Nanobody variants against a MerR family regulator

The target was a MerR family transcriptional regulator from Lactobacillaceae.

Target sequence: MNIQQVAAELLISPDTIRRWERLGMIPPIKRDNNGIRNLTKRDLQWLKFAKLLHAMNISSDFQIEYVKLVMLGKYATLARQTFVEEKLAQLQADYQCLVKQIKQIEQLVENEELD

Starting nanobody: DVQLVESGGGLVQPGGSLRLSCAASGFTDNIDTMGWFRQAPGKEREFIGAILLLSGYTFYAVSVKGRFTISRDNSKNTLYLQMNSLRPEDTAVYYCAAMGFNTRTGELEGYWGQGTLVTVSS

Predicted complex (target, then binder):
Amino acid sequence: MNIQQVAAELLISPDTIRRWERLGMIPPIKRDNNGIRNLTKRDLQWLKFAKLLHAMNISSDFQIEYVKLVMLGKYATLARQTFVEEKLAQLQADYQCLVKQIKQIEQLVENEELD
Amino acid sequence: DVQLVESGGGLVQPGGSLRLSCAASGFTDNIDTMGWFRQAPGKEREFIGAILLLSGYTFYAVSVKGRFTISRDNSKNTLYLQMNSLRPEDTAVYYCAAMGFNTRTGELEGYWGQGTLVTVSS
Repeated sequence: MNIQQVAAELLISPDTIRRWERLGMIPPIKRDNNGIRNLTKRDLQWLKFAKLLHAMNISSDFQIEYVKLVMLGKYATLARQTFVEEKLAQLQADYQCLVKQIKQIEQLVENEELD
Repeated sequence: DVQLVESGGGLVQPGGSLRLSCAASGFTDNIDTMGWFRQAPGKEREFIGAILLLSGYTFYAVSVKGRFTISRDNSKNTLYLQMNSLRPEDTAVYYCAAMGFNTRTGELEGYWGQGTLVTVSS
């Protein structure tokens, strides 16, 4: 697939795909003999992952480092799993904190303390 | 131009400690990972652990986790391997490694030092 087809399918710009590759947020995309990006199904999965993390406001540094662990292959198999599990635990803790803060705001509104 | 020079190997008794150093120079912008490997006589080269240079994130092989620690100095020119609770089976030549991607091909490129011998025996 070419970059225009993939951009249209994923509802992101071709410039976003190029930027994410340049930053190391996805593994390098292979080029054909003319130097044109030839995107595979694996490239699409990586772009979907990048889009998901972006929508969740997860730091690009996390994603860049995860890609590096993937490229290390068998040496980083356990490290990749641990790296993701630590991030998930952080997000779960942040969610619980946010729920508490929302409840406090609701109580202030009910008591007419934010008028 | 990438050069890696290990030092600090030697003879140590079981239960002892050693710190290995790896002096690095000639890094290109694509070098993003450093690590340690070892090779015992008649065995294949074994991964010990690595550090991601951007964040300082470290990870280790199961065989050494909890006993070995990887660190860098603030200048980022020297990689260390602190080895504690050494065992006879840790006897090997220890190699420093640096890794990065060729930006044109996307292939992982690796560089190795000459190695430093660690012998653990009573």

All structures and binding effects described here were computed rather than measured.

Trial 1 changed the binder's aspartate 32 to tryptophan (numbering is sequential along each chain). The aspartate, in CDR1, lay against target Lys68. The tryptophan form was predicted to perform better than the start and became the working design. Its ring kept Lys68 and also reached target Leu72, probably covering more nonpolar surface. Binder Ser55 and Leu108 gained packing, while Leu54 loosened.

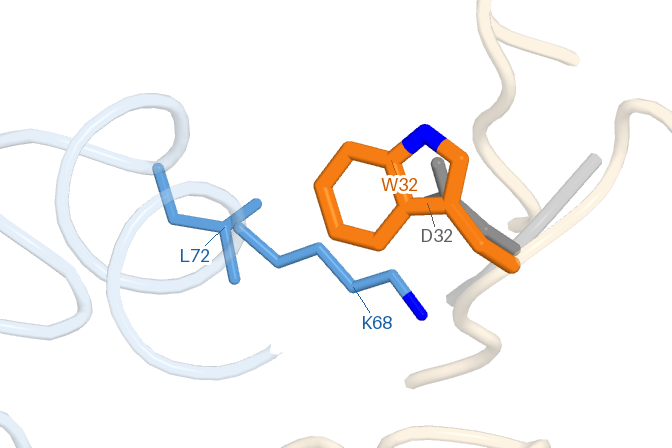
Aspartate 32 to tryptophan, with the old side chain gray, the new one orange, and target Lys68 and Leu72 blue. Throughout, dashed lines are the polar contacts of just the one model drawn; the text goes by what most predictions agree on, which may be fewer bonds.

Trial 2 changed leucine 52 to lysine and serine 55 to arginine in CDR2. The leucine touched target Glu65 and Leu69, and the serine hydrogen-bonded to Glu65. With both in place, the binder was expected to bind far worse. No reliable complex emerged, so any attraction to Glu65 apparently could not replace the original packing and hydrogen bonds.

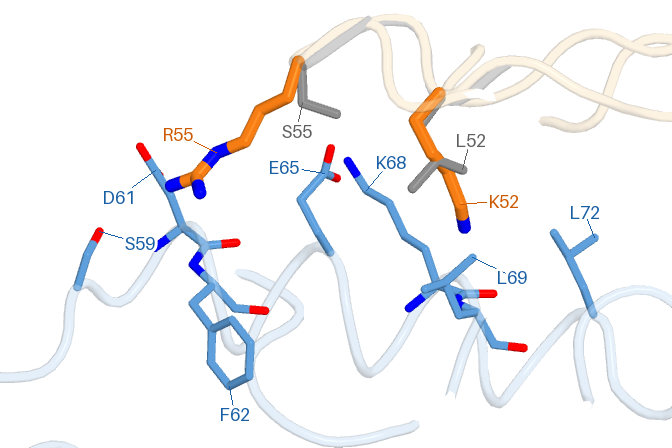
Leucine 52 to lysine and serine 55 to arginine, overlaid on the earlier pose near target Glu65 and Leu69.

Trial 3 returned tryptophan 32 to aspartate and changed CDR2 tyrosine 57 to isoleucine. The tryptophan covered target Lys68 and Leu72, and the tyrosine met Phe83. Predicted affinity fell sharply, and the binder could not be placed with confidence. The start had docked with Asp32, which suggested that losing the tyrosine contributed.

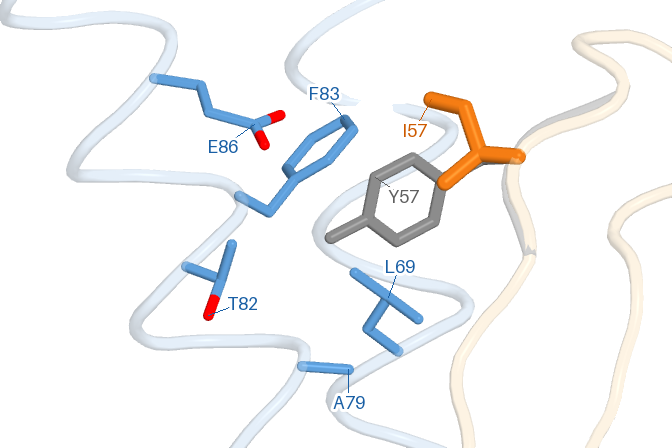
Tyrosine 57 to isoleucine, overlaid on the earlier pose near target Phe83.

Trial 4 changed tryptophan 32 to glutamine, beside target Lys68 and Leu72, and phenylalanine 59 to tryptophan. This CDR2 phenylalanine sat among target Leu69, Leu72, Ala76 and Ala79. The computed verdict was a severely impaired binder. Without a dependable structure, crowding at 59 could not be separated from lost packing at 32.

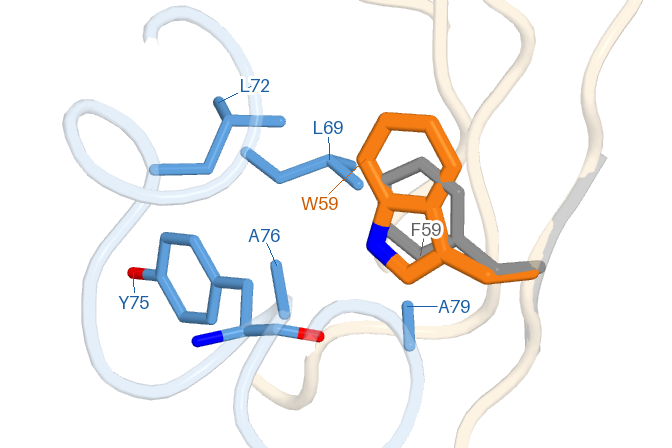
Phenylalanine 59 to tryptophan, overlaid on the earlier pose near target Leu69, Leu72 and Ala79.

Trial 5 changed tyrosine 57 to histidine and CDR3 glycine 106 to valine. The tyrosine rested on target Phe83, and the glycine grazed Pro28. Following these changes, modelled binding was greatly reduced. The binder's placement became uncertain; a more polar ring or a less flexible loop could have been responsible.

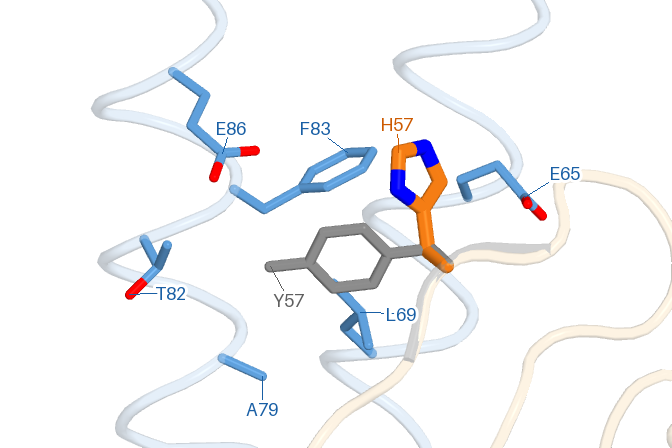
Tyrosine 57 to histidine, overlaid on the earlier pose near target Phe83 and Glu86.

Trial 6 changed only tryptophan 32 to asparagine, at the contact with target Lys68 and Leu72. This form was predicted to perform far worse than the working design. It yielded no trustworthy complex, suggesting that the interface, as it then stood, relied on the large ring.

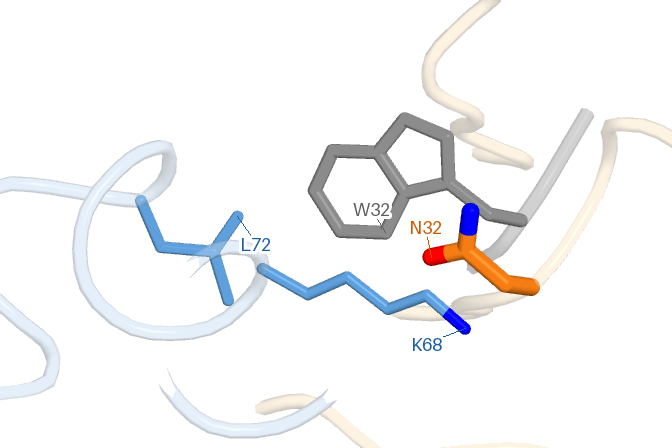
Tryptophan 32 to asparagine beside target Lys68 and Leu72.

Trial 7 changed phenylalanine 59 to valine and CDR3 phenylalanine 101 to methionine. The former occupied the target's leucine and alanine patch, and the latter touched Pro28. With this pair, the binder was expected to bind much more weakly. No clear binding mode remained. Valine may have been too short for the patch, though its effect was not isolated.

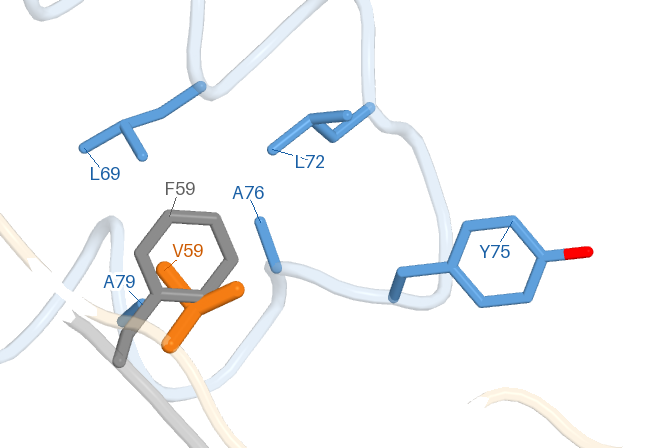
Phenylalanine 59 to valine among target Leu69, Leu72, Ala76 and Ala79.

Trial 8 changed leucine 52 to tyrosine and CDR3 methionine 99 to phenylalanine. The leucine met target Glu65 and Leu69, and the methionine met Leu72. Computed affinity dropped steeply. The complex was poorly defined, perhaps because one or both rings were too bulky against the helix.

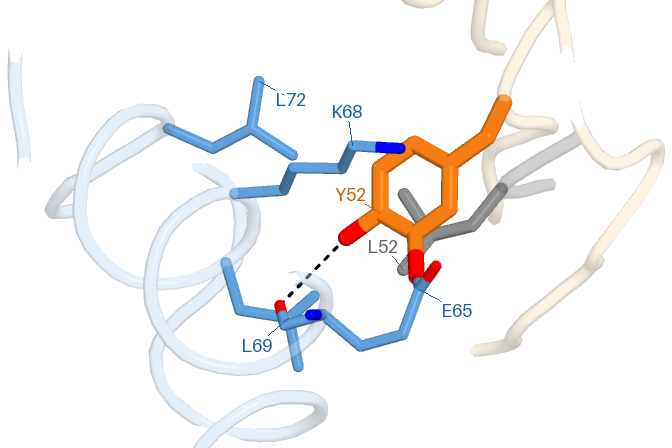
Leucine 52 to tyrosine near target Glu65 and Leu69.

Trial 9 changed phenylalanine 59 to tyrosine, amid target Leu69, Leu72, Ala76 and Ala79. The prediction was a much poorer binder, with no convincing placement. Only a hydroxyl had been added, so this nonpolar patch probably lacked either room or a hydrogen-bond partner for it.

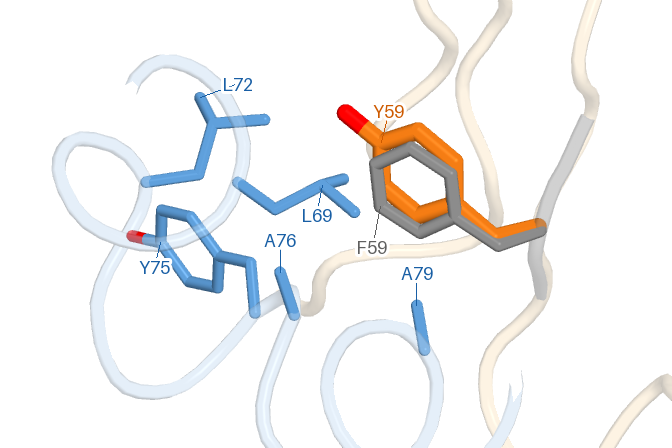
Phenylalanine 59 to tyrosine, overlaid on the earlier pose near target Ala76 and Ala79.

Trial 10 changed tyrosine 57 to lysine and phenylalanine 59 to threonine, where the rings met target Phe83 and the patch around Leu69. Afterwards, predicted binding was far weaker. No reliable arrangement was found, consistent with polar side chains suiting this hydrophobic surface poorly.

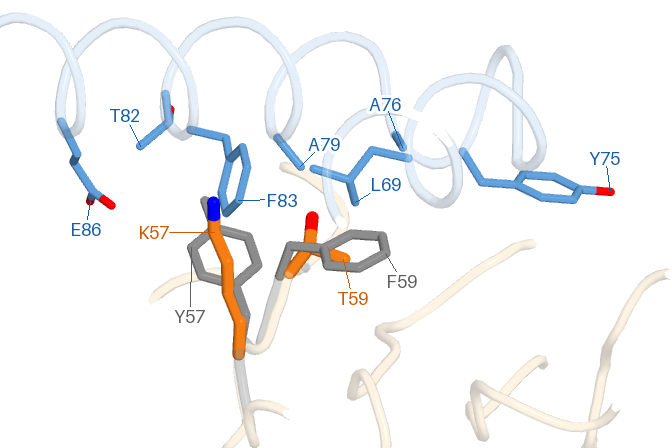
Tyrosine 57 to lysine and phenylalanine 59 to threonine, overlaid on the earlier pose near target Leu69 and Phe83.

Trial 11 changed CDR2 leucine 54 to serine and CDR3 glycine 110 to isoleucine. The leucine brushed target Glu65 and Lys68, while the glycine had no consistent contact. This form was predicted to outperform the working design, and both changes were kept alongside Trp32. Ser54 hydrogen-bonded to both charged residues, Ile110 lightly touched target Tyr75, and binder Leu108 shifted from target Met71 to Leu72 and Tyr75. Either the better polar match or the repacked loop could explain the gain.

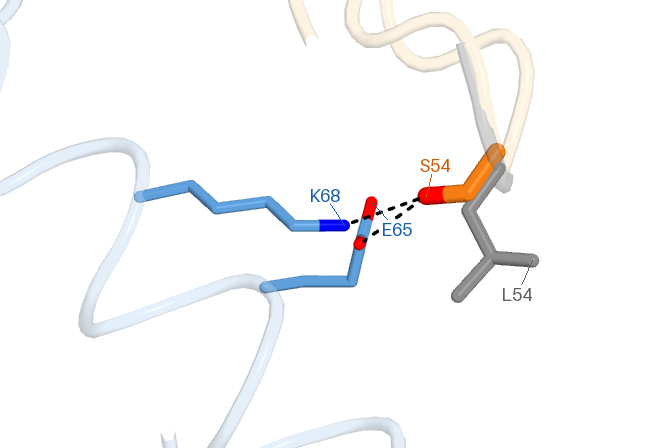
Leucine 54 to serine beside target Glu65 and Lys68.

Trial 12 changed tryptophan 32 to asparagine and phenylalanine 101 to valine. The tryptophan by then touched target Lys68, Met71 and Leu72, and the phenylalanine touched Pro28 and Met71. With both in place, the binder was expected to bind better, and it became the working design. Asn32 kept only Lys68, Val101 kept both partners, and binder Ser54 lost its hydrogen bonds. These contacts did not explain the gain. Since Asn32 alone had fared badly in trial 6, its effect probably depended on the residues at 54, 101 or 110.

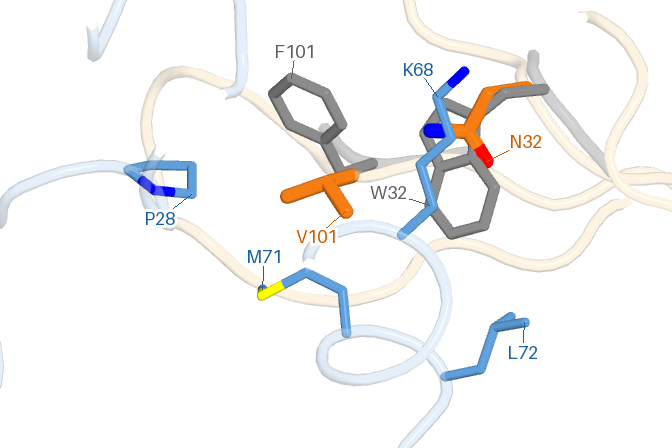
Tryptophan 32 to asparagine and phenylalanine 101 to valine near target Pro28, Lys68, Met71 and Leu72.

Trial 13 changed tyrosine 57 to isoleucine and returned valine 101 to phenylalanine. The tyrosine lay on target Phe83, and the valine on Pro28 and Met71. Predicted affinity was reduced. Ile57 still reached Phe83, but Phe101 held only Met71 and binder Leu52 lost target Glu65. Poorer packing may have outweighed the restored Ser54 hydrogen bonds and a new contact between binder Phe59 and target Tyr75.

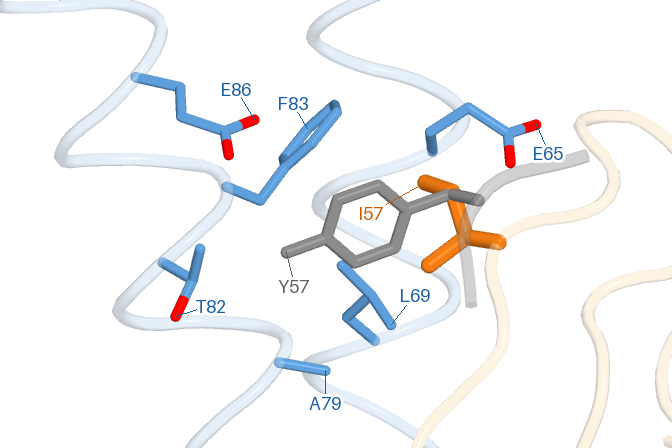
Tyrosine 57 to isoleucine near target Leu69 and Phe83.

Trial 14 changed glycine 106 to arginine and leucine 108 to tyrosine in CDR3. The glycine skimmed target Pro28 and Met71, and the leucine pressed against Leu72 and Tyr75. The computed verdict was a greatly impaired binder. Arg106 only grazed Pro28, Tyr108 only grazed Met71 and Leu72, and binder Thr33 and Met99 both lost Leu72. The larger side chains likely disturbed the packing around that target leucine.

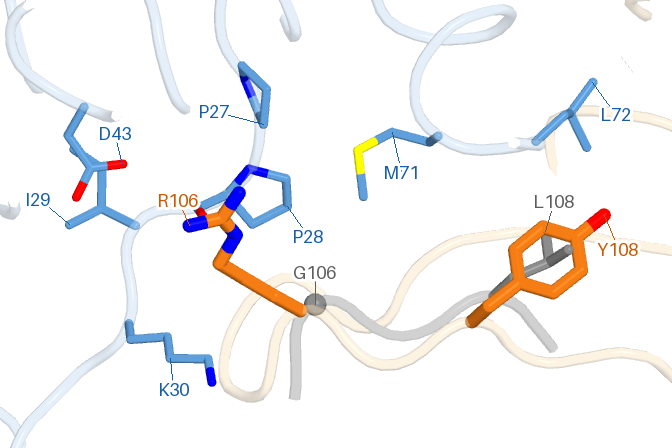
Glycine 106 to arginine and leucine 108 to tyrosine near target Pro28, Met71 and Leu72.

Trial 15 changed leucine 52 to isoleucine and serine 55 to arginine. Both old residues contacted target Glu65, and the leucine also met Leu69. Following the changes, modelled binding fell heavily, leaving no credible complex. Arg55 was shared with trial 2, making it a suspect, although it was never tested alone.

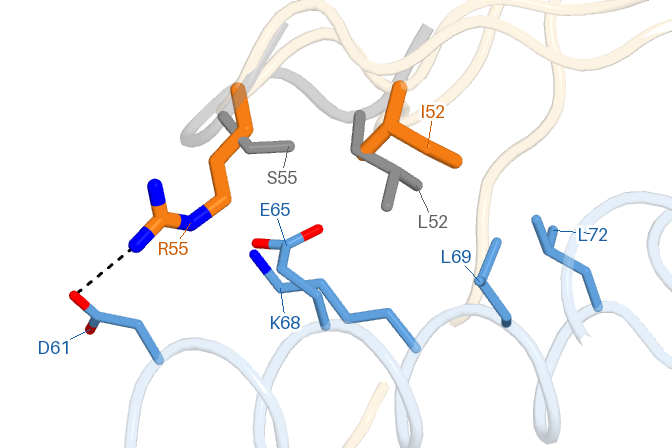
Leucine 52 to isoleucine and serine 55 to arginine near target Glu65 and Leu69.

Trial 16 changed leucine 52 to glycine and serine 54 to glycine. The leucine lay against target Glu65 and Leu69, while the serine just reached Glu65 and Lys68. This form was predicted to perform far below the working design. Its position was unresolved; the glycines plausibly removed packing and made CDR2 too mobile.

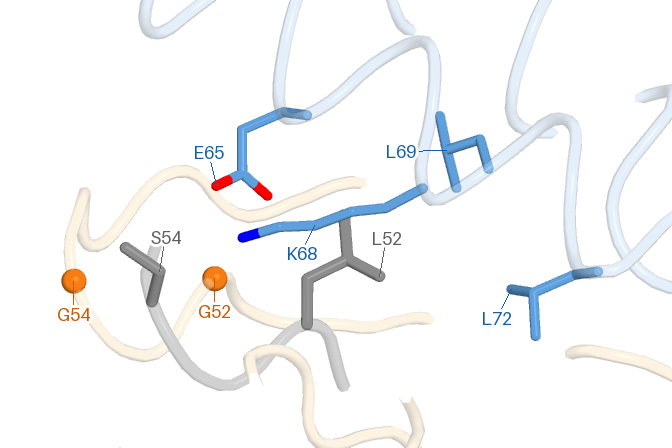
Leucine 52 to glycine and serine 54 to glycine near target Glu65, Lys68 and Leu69.

Trial 17 changed phenylalanine 59 to methionine and methionine 99 to valine. Both touched target Leu72, with the phenylalanine also covering Leu69, Ala76 and Ala79. With these in place, the binder was expected to bind far worse. No dependable structure resulted, possibly because the replacements covered the surface around Leu72 less fully.

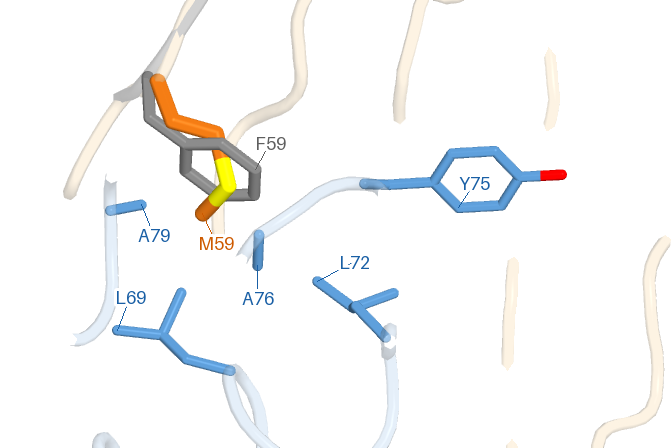
Phenylalanine 59 to methionine, overlaid on the earlier pose near target Leu69 and Leu72.

Trial 18 changed asparagine 32 to tyrosine and tyrosine 57 to leucine, at the contacts with target Lys68 and Phe83 respectively. Computed affinity declined. Tyr32 hydrogen-bonded to the Lys68 backbone and reached target Leu72, and binder Ser54 regained its hydrogen bonds. However, Leu57 met target Leu69 instead of Phe83, and binder Leu52 lost target Glu65. As in trial 13, packing seemed to matter more than added hydrogen bonds.

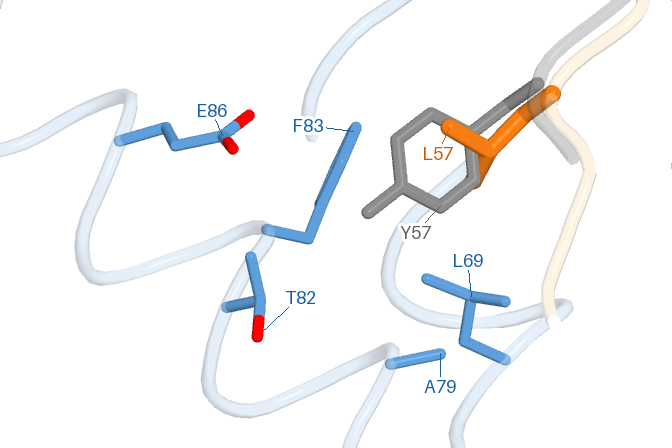
Tyrosine 57 to leucine near target Leu69 and Phe83.

The best design overall came from trial 12. It carried aspartate 32 to asparagine, leucine 54 to serine, phenylalanine 101 to valine and glycine 110 to isoleucine. It was predicted to bind far better than the start, with moderate confidence in its interface.

Final sequence: DVQLVESGGGLVQPGGSLRLSCAASGFTDNINTMGWFRQAPGKEREFIGAILLSSGYTFYAVSVKGRFTISRDNSKNTLYLQMNSLRPEDTAVYYCAAMGVNTRTGELEIYWGQGTLVTVSS

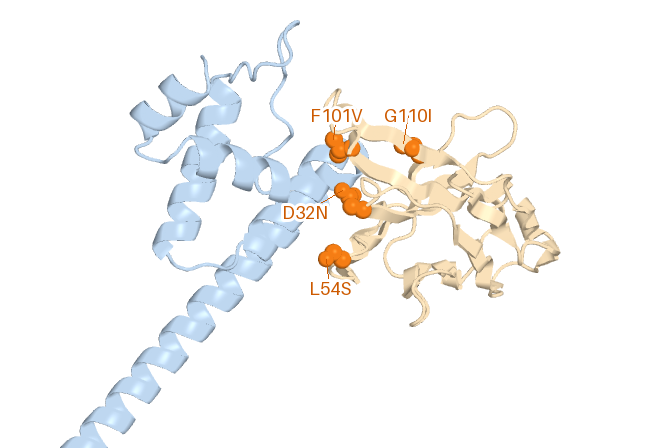
The whole final complex, with the target pale blue, the binder pale orange and side chains differing from the start as orange spheres.

The predictions favored close nonpolar packing on the target's helices. In CDR2, that meant phenylalanine at 59 against target Leu69, Leu72, Ala76 and Ala79, tyrosine at 57 against Phe83, leucine at 52 against Glu65 and Leu69, and a small hydrogen-bonding serine at 55 for Glu65. Binder Thr33, Met99 and Leu108 surrounded target Leu72, while Leu108 and framework Phe37 and Phe47 met target Tyr75. Binder Ser54 with Ile110, and then Asn32 with Val101, were favored as pairs, with no single change shown to be responsible.

The predictions disfavored even an added hydroxyl at binder position 59. They also went against every variant that replaced Leu52, Tyr57 or Met99, put arginine at 55, or enlarged 106 or 108, although that evidence came from paired changes. Extra hydrogen bonds were not favored when they came with a loss of existing packing.